# Shaping an antibody interface against a LysR family regulator

The target was a LysR family transcriptional regulator from Pseudomonas sp. v388, possibly a single domain of it.

Target sequence: MSTVSVGGSESRQMPTFLKRVDLAKLIVFMTVFRERNVSTAALRLGVTQPAVSNCLRDLRHDFADDLFLRMQGMMKPTPKAEAIAAALLPGLEILSHAVMSFASPMWCQTLEIPCMERHGVR

The binder was an antibody Fv: VH: QVQLQQPGAELVMPGASVKLSCKASGYTFTRYYMHWVKQRPGEGLEWIGEIHPGYEVTNDNQKFKGKATLTVDKSSSTAYMQLSSLTSEDSAVYYCARADPDNYLGNSMDYWGQGTSVTVSS VL: DIQMTQSPSSLSASLGGKVTITCKASQDINGQLAWYQHKPGKGPRLLIHYASTLQPGIPSRFSGSGSGRDYSFSISNLEPVDIATYYCLQDYSDTTFGAGTKLELK

The site spanned a helical face, including Gln49, Pro50, Ser53, Arg57 and Arg60, and the neighbouring loops and strands from Asp65 to Thr78. Target residues carry no prefix, while H: and L: mark the heavy and light chains, each numbered sequentially. All structures and outcomes were computed predictions, untested by experiment.

## Loops of both chains

The first step combined H:Tyr55Lys and L:Tyr50Met. H:Tyr55 had hydrogen-bonded to Asp65 and rested on Leu69, Thr78 and Pro79; L:Tyr50 had hydrogen-bonded to Gln49 and covered Pro50. After these swaps, the binder was predicted to bind far more loosely. No reliable pose emerged, perhaps because flexible chains replaced flat rings poorly.

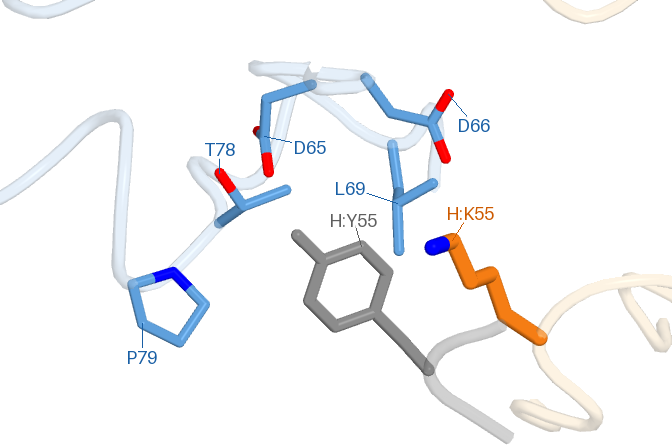
H:Tyr55Lys near Asp65, Leu69 and Thr78, with the old side chain gray, the new one orange and target residues blue. Only one of the repeated predictions is pictured each time, with dashes for its possible hydrogen bonds; a bond that most other predictions lack is treated as absent in the text.

Next came H:Leu105Trp and L:Asp91Arg. The leucine had lain against Gln49, Pro50 and Ser53, and the aspartate had formed a salt bridge with Arg70. Here the swaps sharply lowered predicted binding. The complex had no dependable pose; crowding by tryptophan or repulsion between arginines could have been responsible.

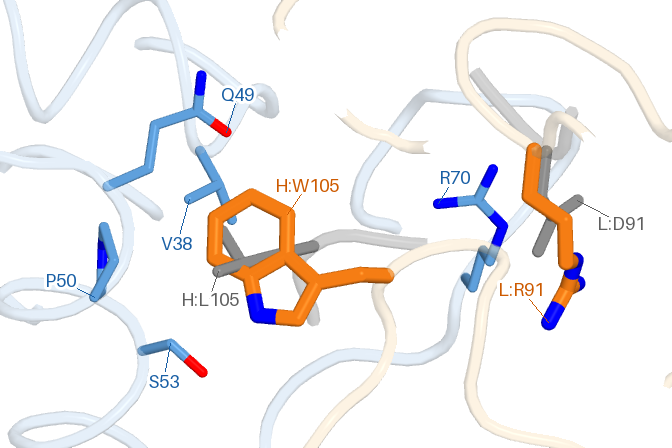
H:Leu105Trp and L:Asp91Arg with Gln49, Pro50, Ser53 and Arg70.

The binder was then altered by H:Pro101Thr and L:Tyr92Ser. The proline had packed against Arg60, while the tyrosine only grazed Ser39 and Gly73. The modelled grip tightened, and this design became the current lead. H:Thr101 hydrogen-bonded to Arg60 through backbone and side chain, and H:Asp102 gained a salt bridge with Arg57, though H:Arg31 lost its own with Asp66. L:Ser92 remained marginal. Polar pairing with Arg60 plausibly helped, but neither swap was tested alone.

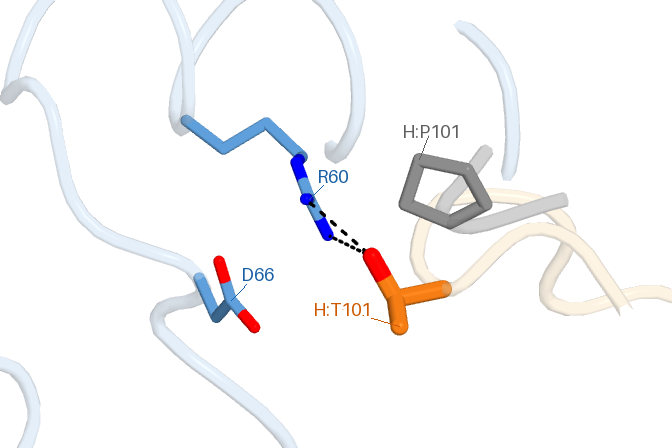
H:Pro101Thr beside Arg60 and Asp66.

H:Pro53Val and L:Asn30His followed. The proline had made no steady contact; the asparagine had touched Ser39 and hydrogen-bonded to it and to Gln49. Together the swaps improved predicted binding, and both entered the current lead. H:Val53 still made no steady contact, and L:His30 kept the old contacts except the Ser39 hydrogen bond. New backbone hydrogen bonds, from H:Tyr104 to Arg70 and L:Asp91 to Gly73, suggested an indirect benefit from loops settling differently.

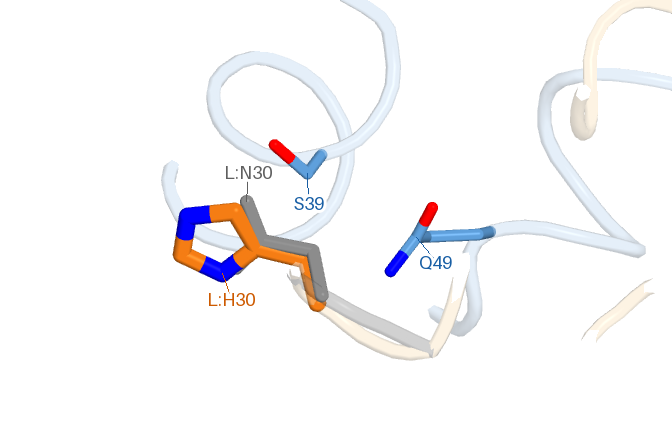
L:Asn30His beside Ser39 and Gln49.

## The first and third heavy-chain loops

H:Tyr33Arg was paired with H:Thr101Leu. The tyrosine had hydrogen-bonded to the Arg70 backbone and packed on Met71, and the threonine had held Arg60. So edited, the binder was expected to bind much less strongly. It had no trustworthy pose. Leucine lacked threonine's hydroxyl, and arginine brought positive charge toward Arg70; either might have hurt.

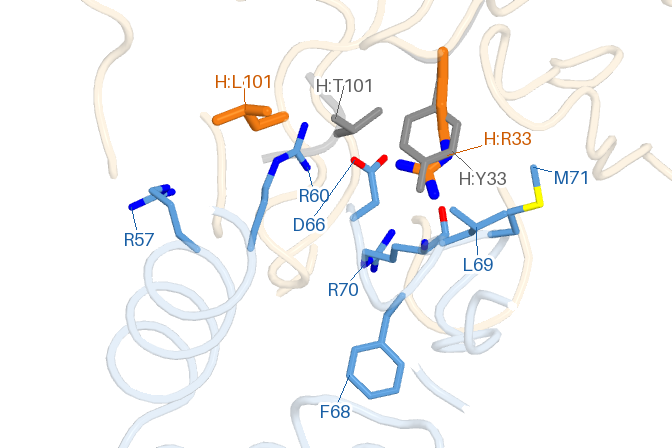
H:Thr101Leu and H:Tyr33Arg overlaid on the current lead's pose, near Arg60, Arg70 and Met71.

H:Tyr104Trp changed a residue that had nestled among Ser53, Leu56, Phe68 and Met75. Its backbone had hydrogen-bonded to Ser53 and Arg70, and its hydroxyl to the Asp66 backbone. After this swap, the binder was predicted to bind more loosely. Tryptophan packed broadly, reaching Val38, Arg57 and Arg60, but lost those hydrogen bonds and the Phe68 contact. The pocket apparently rewarded fit and polar anchoring over bulk.

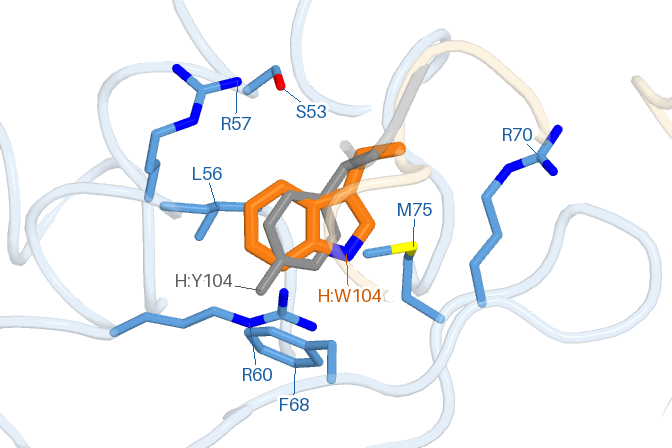
H:Tyr104Trp among Ser53, Leu56, Phe68 and Met75.

The next step, H:Tyr104Arg with H:Leu105Phe, changed the same pocket residue and its neighbour on Gln49, Pro50 and Ser53. Here predicted binding fell steeply. H:Arg104 merely brushed Pro50 and Ser53, while H:Phe105 lay against Val38. Leaving the largely nonpolar pocket unfilled was a likely cost, although phenylalanine may have contributed.

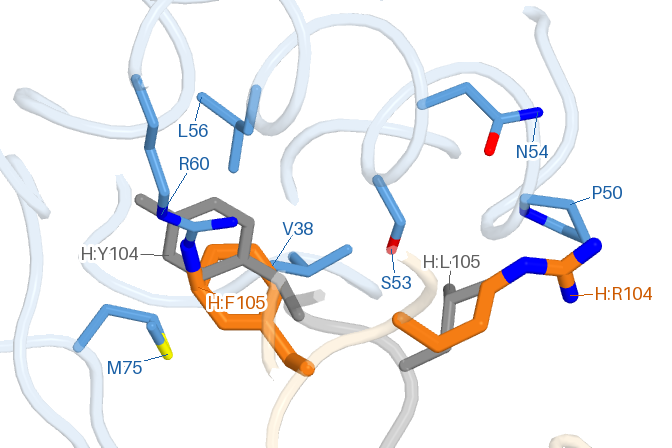
H:Tyr104Arg and H:Leu105Phe near Val38, Pro50 and Ser53, with the old binder overlaid on the new pose.

The binder was next altered by H:Arg31His, replacing a positive charge that had sat close to Arg60. Its computed grip stayed about as it was, and the swap was not retained. Histidine made no steady contact, suggesting that the repulsion had cost little.

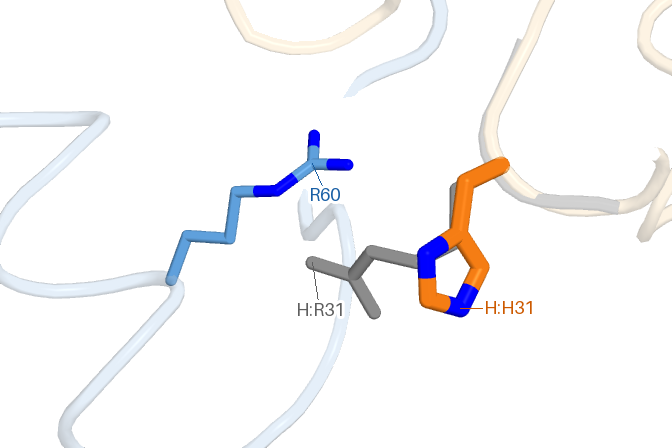
H:Arg31His near Arg60.

## The flanks of the site

H:Tyr55Glu came with L:Ser92Gly. The tyrosine had hydrogen-bonded to Asp65 and lain over Asp66, Leu69 and Thr78; the serine had skimmed Arg70, Gln72 and Gly73. Once introduced, the swaps severely impaired predicted binding. L:Gly92 gained a backbone hydrogen bond with Gly73 as L:Asp91 lost one. H:Glu55 kept the Leu69 contact but placed negative charge beside Asp66. Since the lysine variant had also fared badly, losing the ring may have mattered beyond charge, though both carried a second swap.

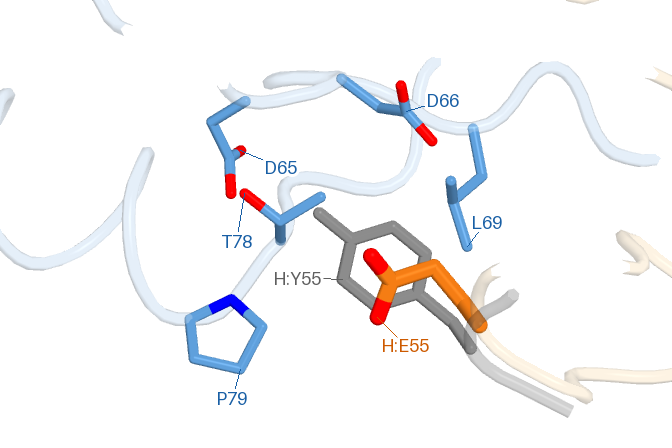
H:Tyr55Glu near Asp65, Asp66, Leu69 and Thr78.

L:Tyr50Ala removed the ring that had covered Gln49 and Pro50. With this swap, the binder was expected to bind far less strongly. Alanine made no steady contact, and both the L:Gln32 hydrogen bond to Gln49 and the H:Asp102 salt bridge with Arg57 disappeared. The tyrosine seemed to support neighbouring contacts as well as its own.

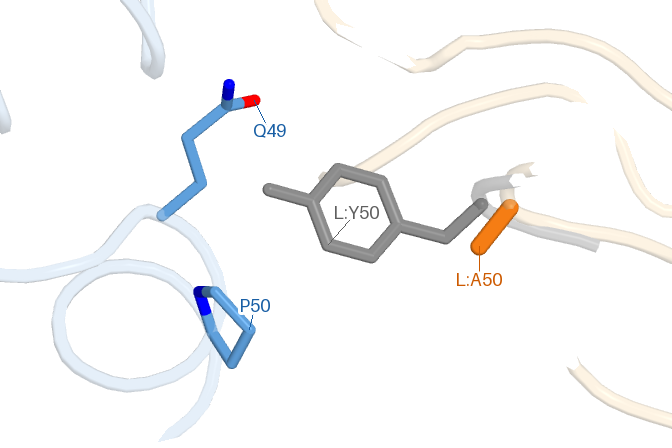
L:Tyr50Ala opposite Gln49 and Pro50.

H:Tyr33Asn and L:Tyr50Trp replaced the tyrosine at Arg70 and Met71 and the one over Gln49 and Pro50. After these swaps, modelled binding was much looser. H:Asn33 had no steady partner, L:Trp50 packed only on Gln49, and L:Gln32 lost its hydrogen bonds to Gln49 and Arg70. The shorter side chain probably fell short and the larger ring fitted poorly, but their effects could not be separated.

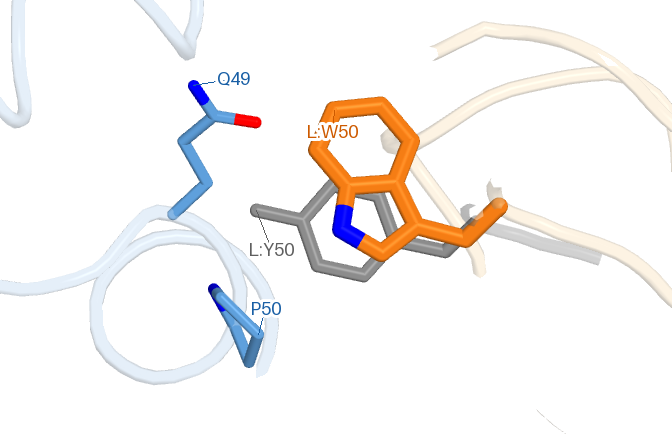
L:Tyr50Trp opposite Gln49 and Pro50.

H:Asp102Tyr changed a residue that had packed against Arg57 and Arg60, holding Arg57 by a salt bridge and a backbone hydrogen bond. Here the swap kept predicted binding roughly steady, and the current lead stood. Tyrosine lost the polar links but lay against both arginines. Aromatic rings pair well with arginine, which may have offset the missing charge.

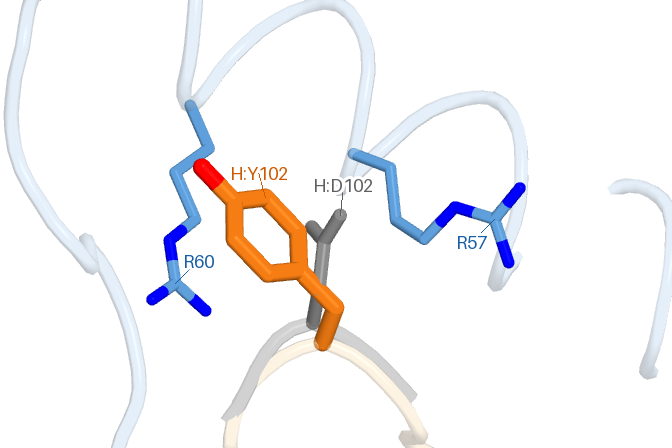
H:Asp102Tyr beside Arg57 and Arg60.

The binder was then altered by H:Leu105Val and L:Tyr50Asn, both at residues that had covered Gln49 and Pro50. Its modelled grip loosened. Valine touched Val38 and Gln49, asparagine made no steady contact, and the L:Gln32 hydrogen bonds again vanished. Uncovering Pro50 was a plausible cause, though the contacts did not explain why this pair cost less than alanine alone.

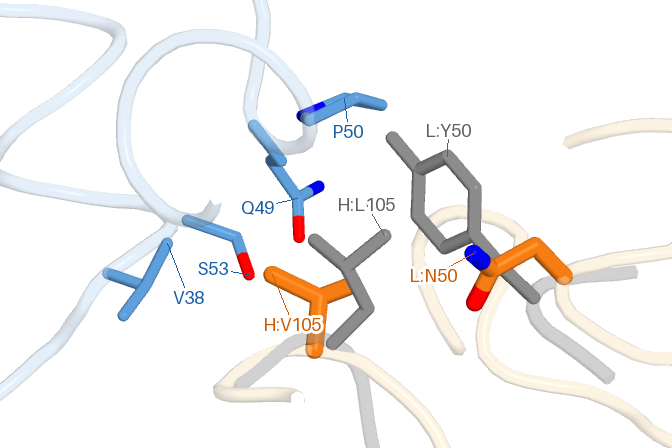
H:Leu105Val and L:Tyr50Asn with Val38, Gln49, Pro50 and Ser53.

## Around Arg70

H:Gly106Asp added a side chain where glycine had scarcely reached Arg70. When introduced, it improved predicted binding and joined the current lead. The aspartate itself hardly touched Arg70, but H:Asn107 gained a hydrogen bond to that residue and the H:Leu105 backbone gained one to Ser53. Some contacts lapsed, including the H:Asp102 salt bridge with Arg57. A reshaped loop, perhaps aided by negative charge near Arg70, was the likely explanation.

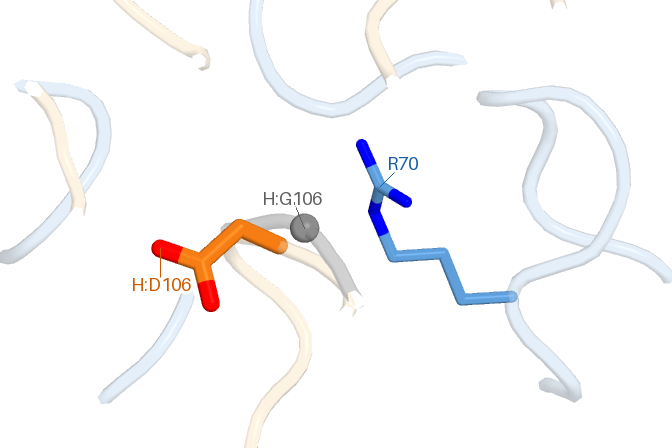
H:Gly106Asp near Arg70.

H:His52Trp was combined with L:Asp91Tyr. The histidine had hydrogen-bonded to Asp66 and packed on Leu69; the aspartate had held Arg70 by a salt bridge and a backbone hydrogen bond. So edited, the binder was expected to bind far less strongly. No credible pose remained, possibly because bulky rings had displaced closely fitted polar groups.

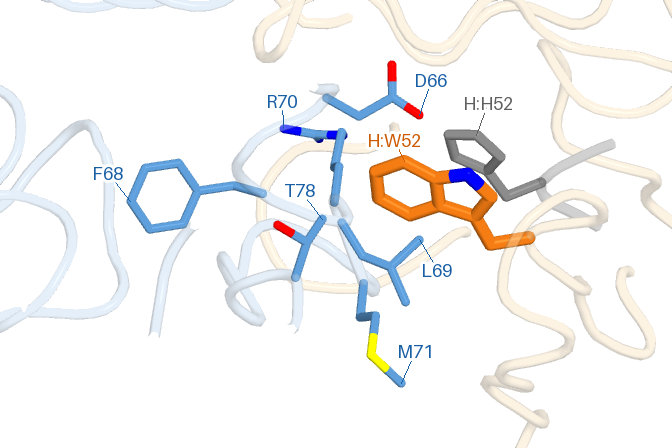
H:His52Trp among Asp66, Leu69 and Arg70.

L:Asp91Glu lengthened the same acidic partner of Arg70. After this swap, the binder was predicted to bind much as before, and the current lead was kept. Glutamate retained the backbone hydrogen bond but lost the salt bridge, while H:Trp47 and H:Glu50 gained contacts with Gln72. Either those gains compensated or the bridge was dispensable.

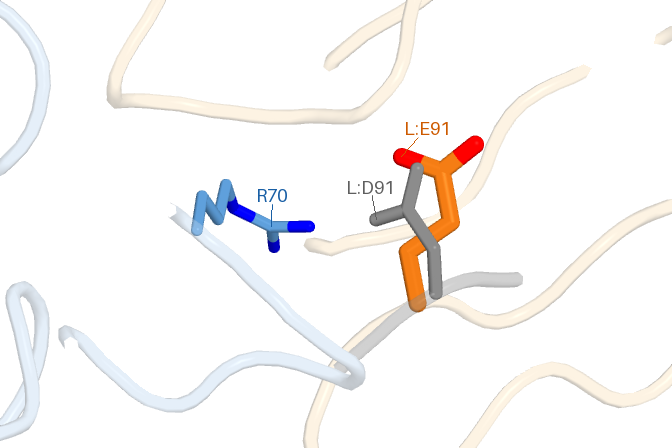
L:Asp91Glu beside Arg70.

## What the target asked of a binder

The best design carried H:Pro53Val, H:Pro101Thr, H:Gly106Asp, L:Asn30His and L:Tyr92Ser. It was predicted to bind far better than the starting antibody, with a confidently modelled interface.

Final sequence: VH: QVQLQQPGAELVMPGASVKLSCKASGYTFTRYYMHWVKQRPGEGLEWIGEIHVGYEVTNDNQKFKGKATLTVDKSSSTAYMQLSSLTSEDSAVYYCARADTDNYLDNSMDYWGQGTSVTVSS VL: DIQMTQSPSSLSASLGGKVTITCKASQDIHGQLAWYQHKPGKGPRLLIHYASTLQPGIPSRFSGSGSGRDYSFSISNLEPVDIATYYCLQDSSDTTFGAGTKLELK

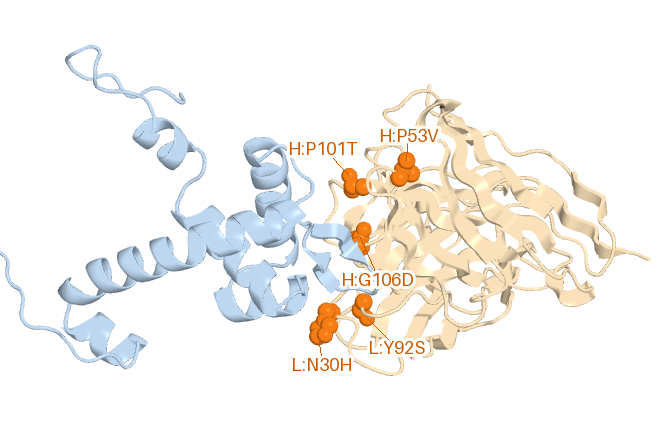
The final complex, with the target pale blue, the binder pale orange and side chains changed from the start as orange spheres.

The predictions favored tyrosine at H:104, filling the Leu56, Phe68 and Met75 pocket while bonding to the Asp66 backbone, and at L:50, covering Gln49 and Pro50. Single swaps supported both. Paired swaps suggested keeping H:Tyr33 by Met71, H:His52 and H:Tyr55 by Asp66 and Leu69, and the medium-sized, nonpolar H:Leu105 on Pro50.

Near the target's arginines, the predictions favored polar or acidic partners: threonine at H:101 for Arg60, and aspartate at H:106 and either acid at L:91 near Arg70. Individual salt bridges appeared negotiable, since H:102 accepted tyrosine, and H:31 tolerated histidine. The changes to avoid were those that accompanied predicted losses: removing the anchoring tyrosines, forcing tryptophan into fitted positions, and placing like charges beside Arg70 or Asp66.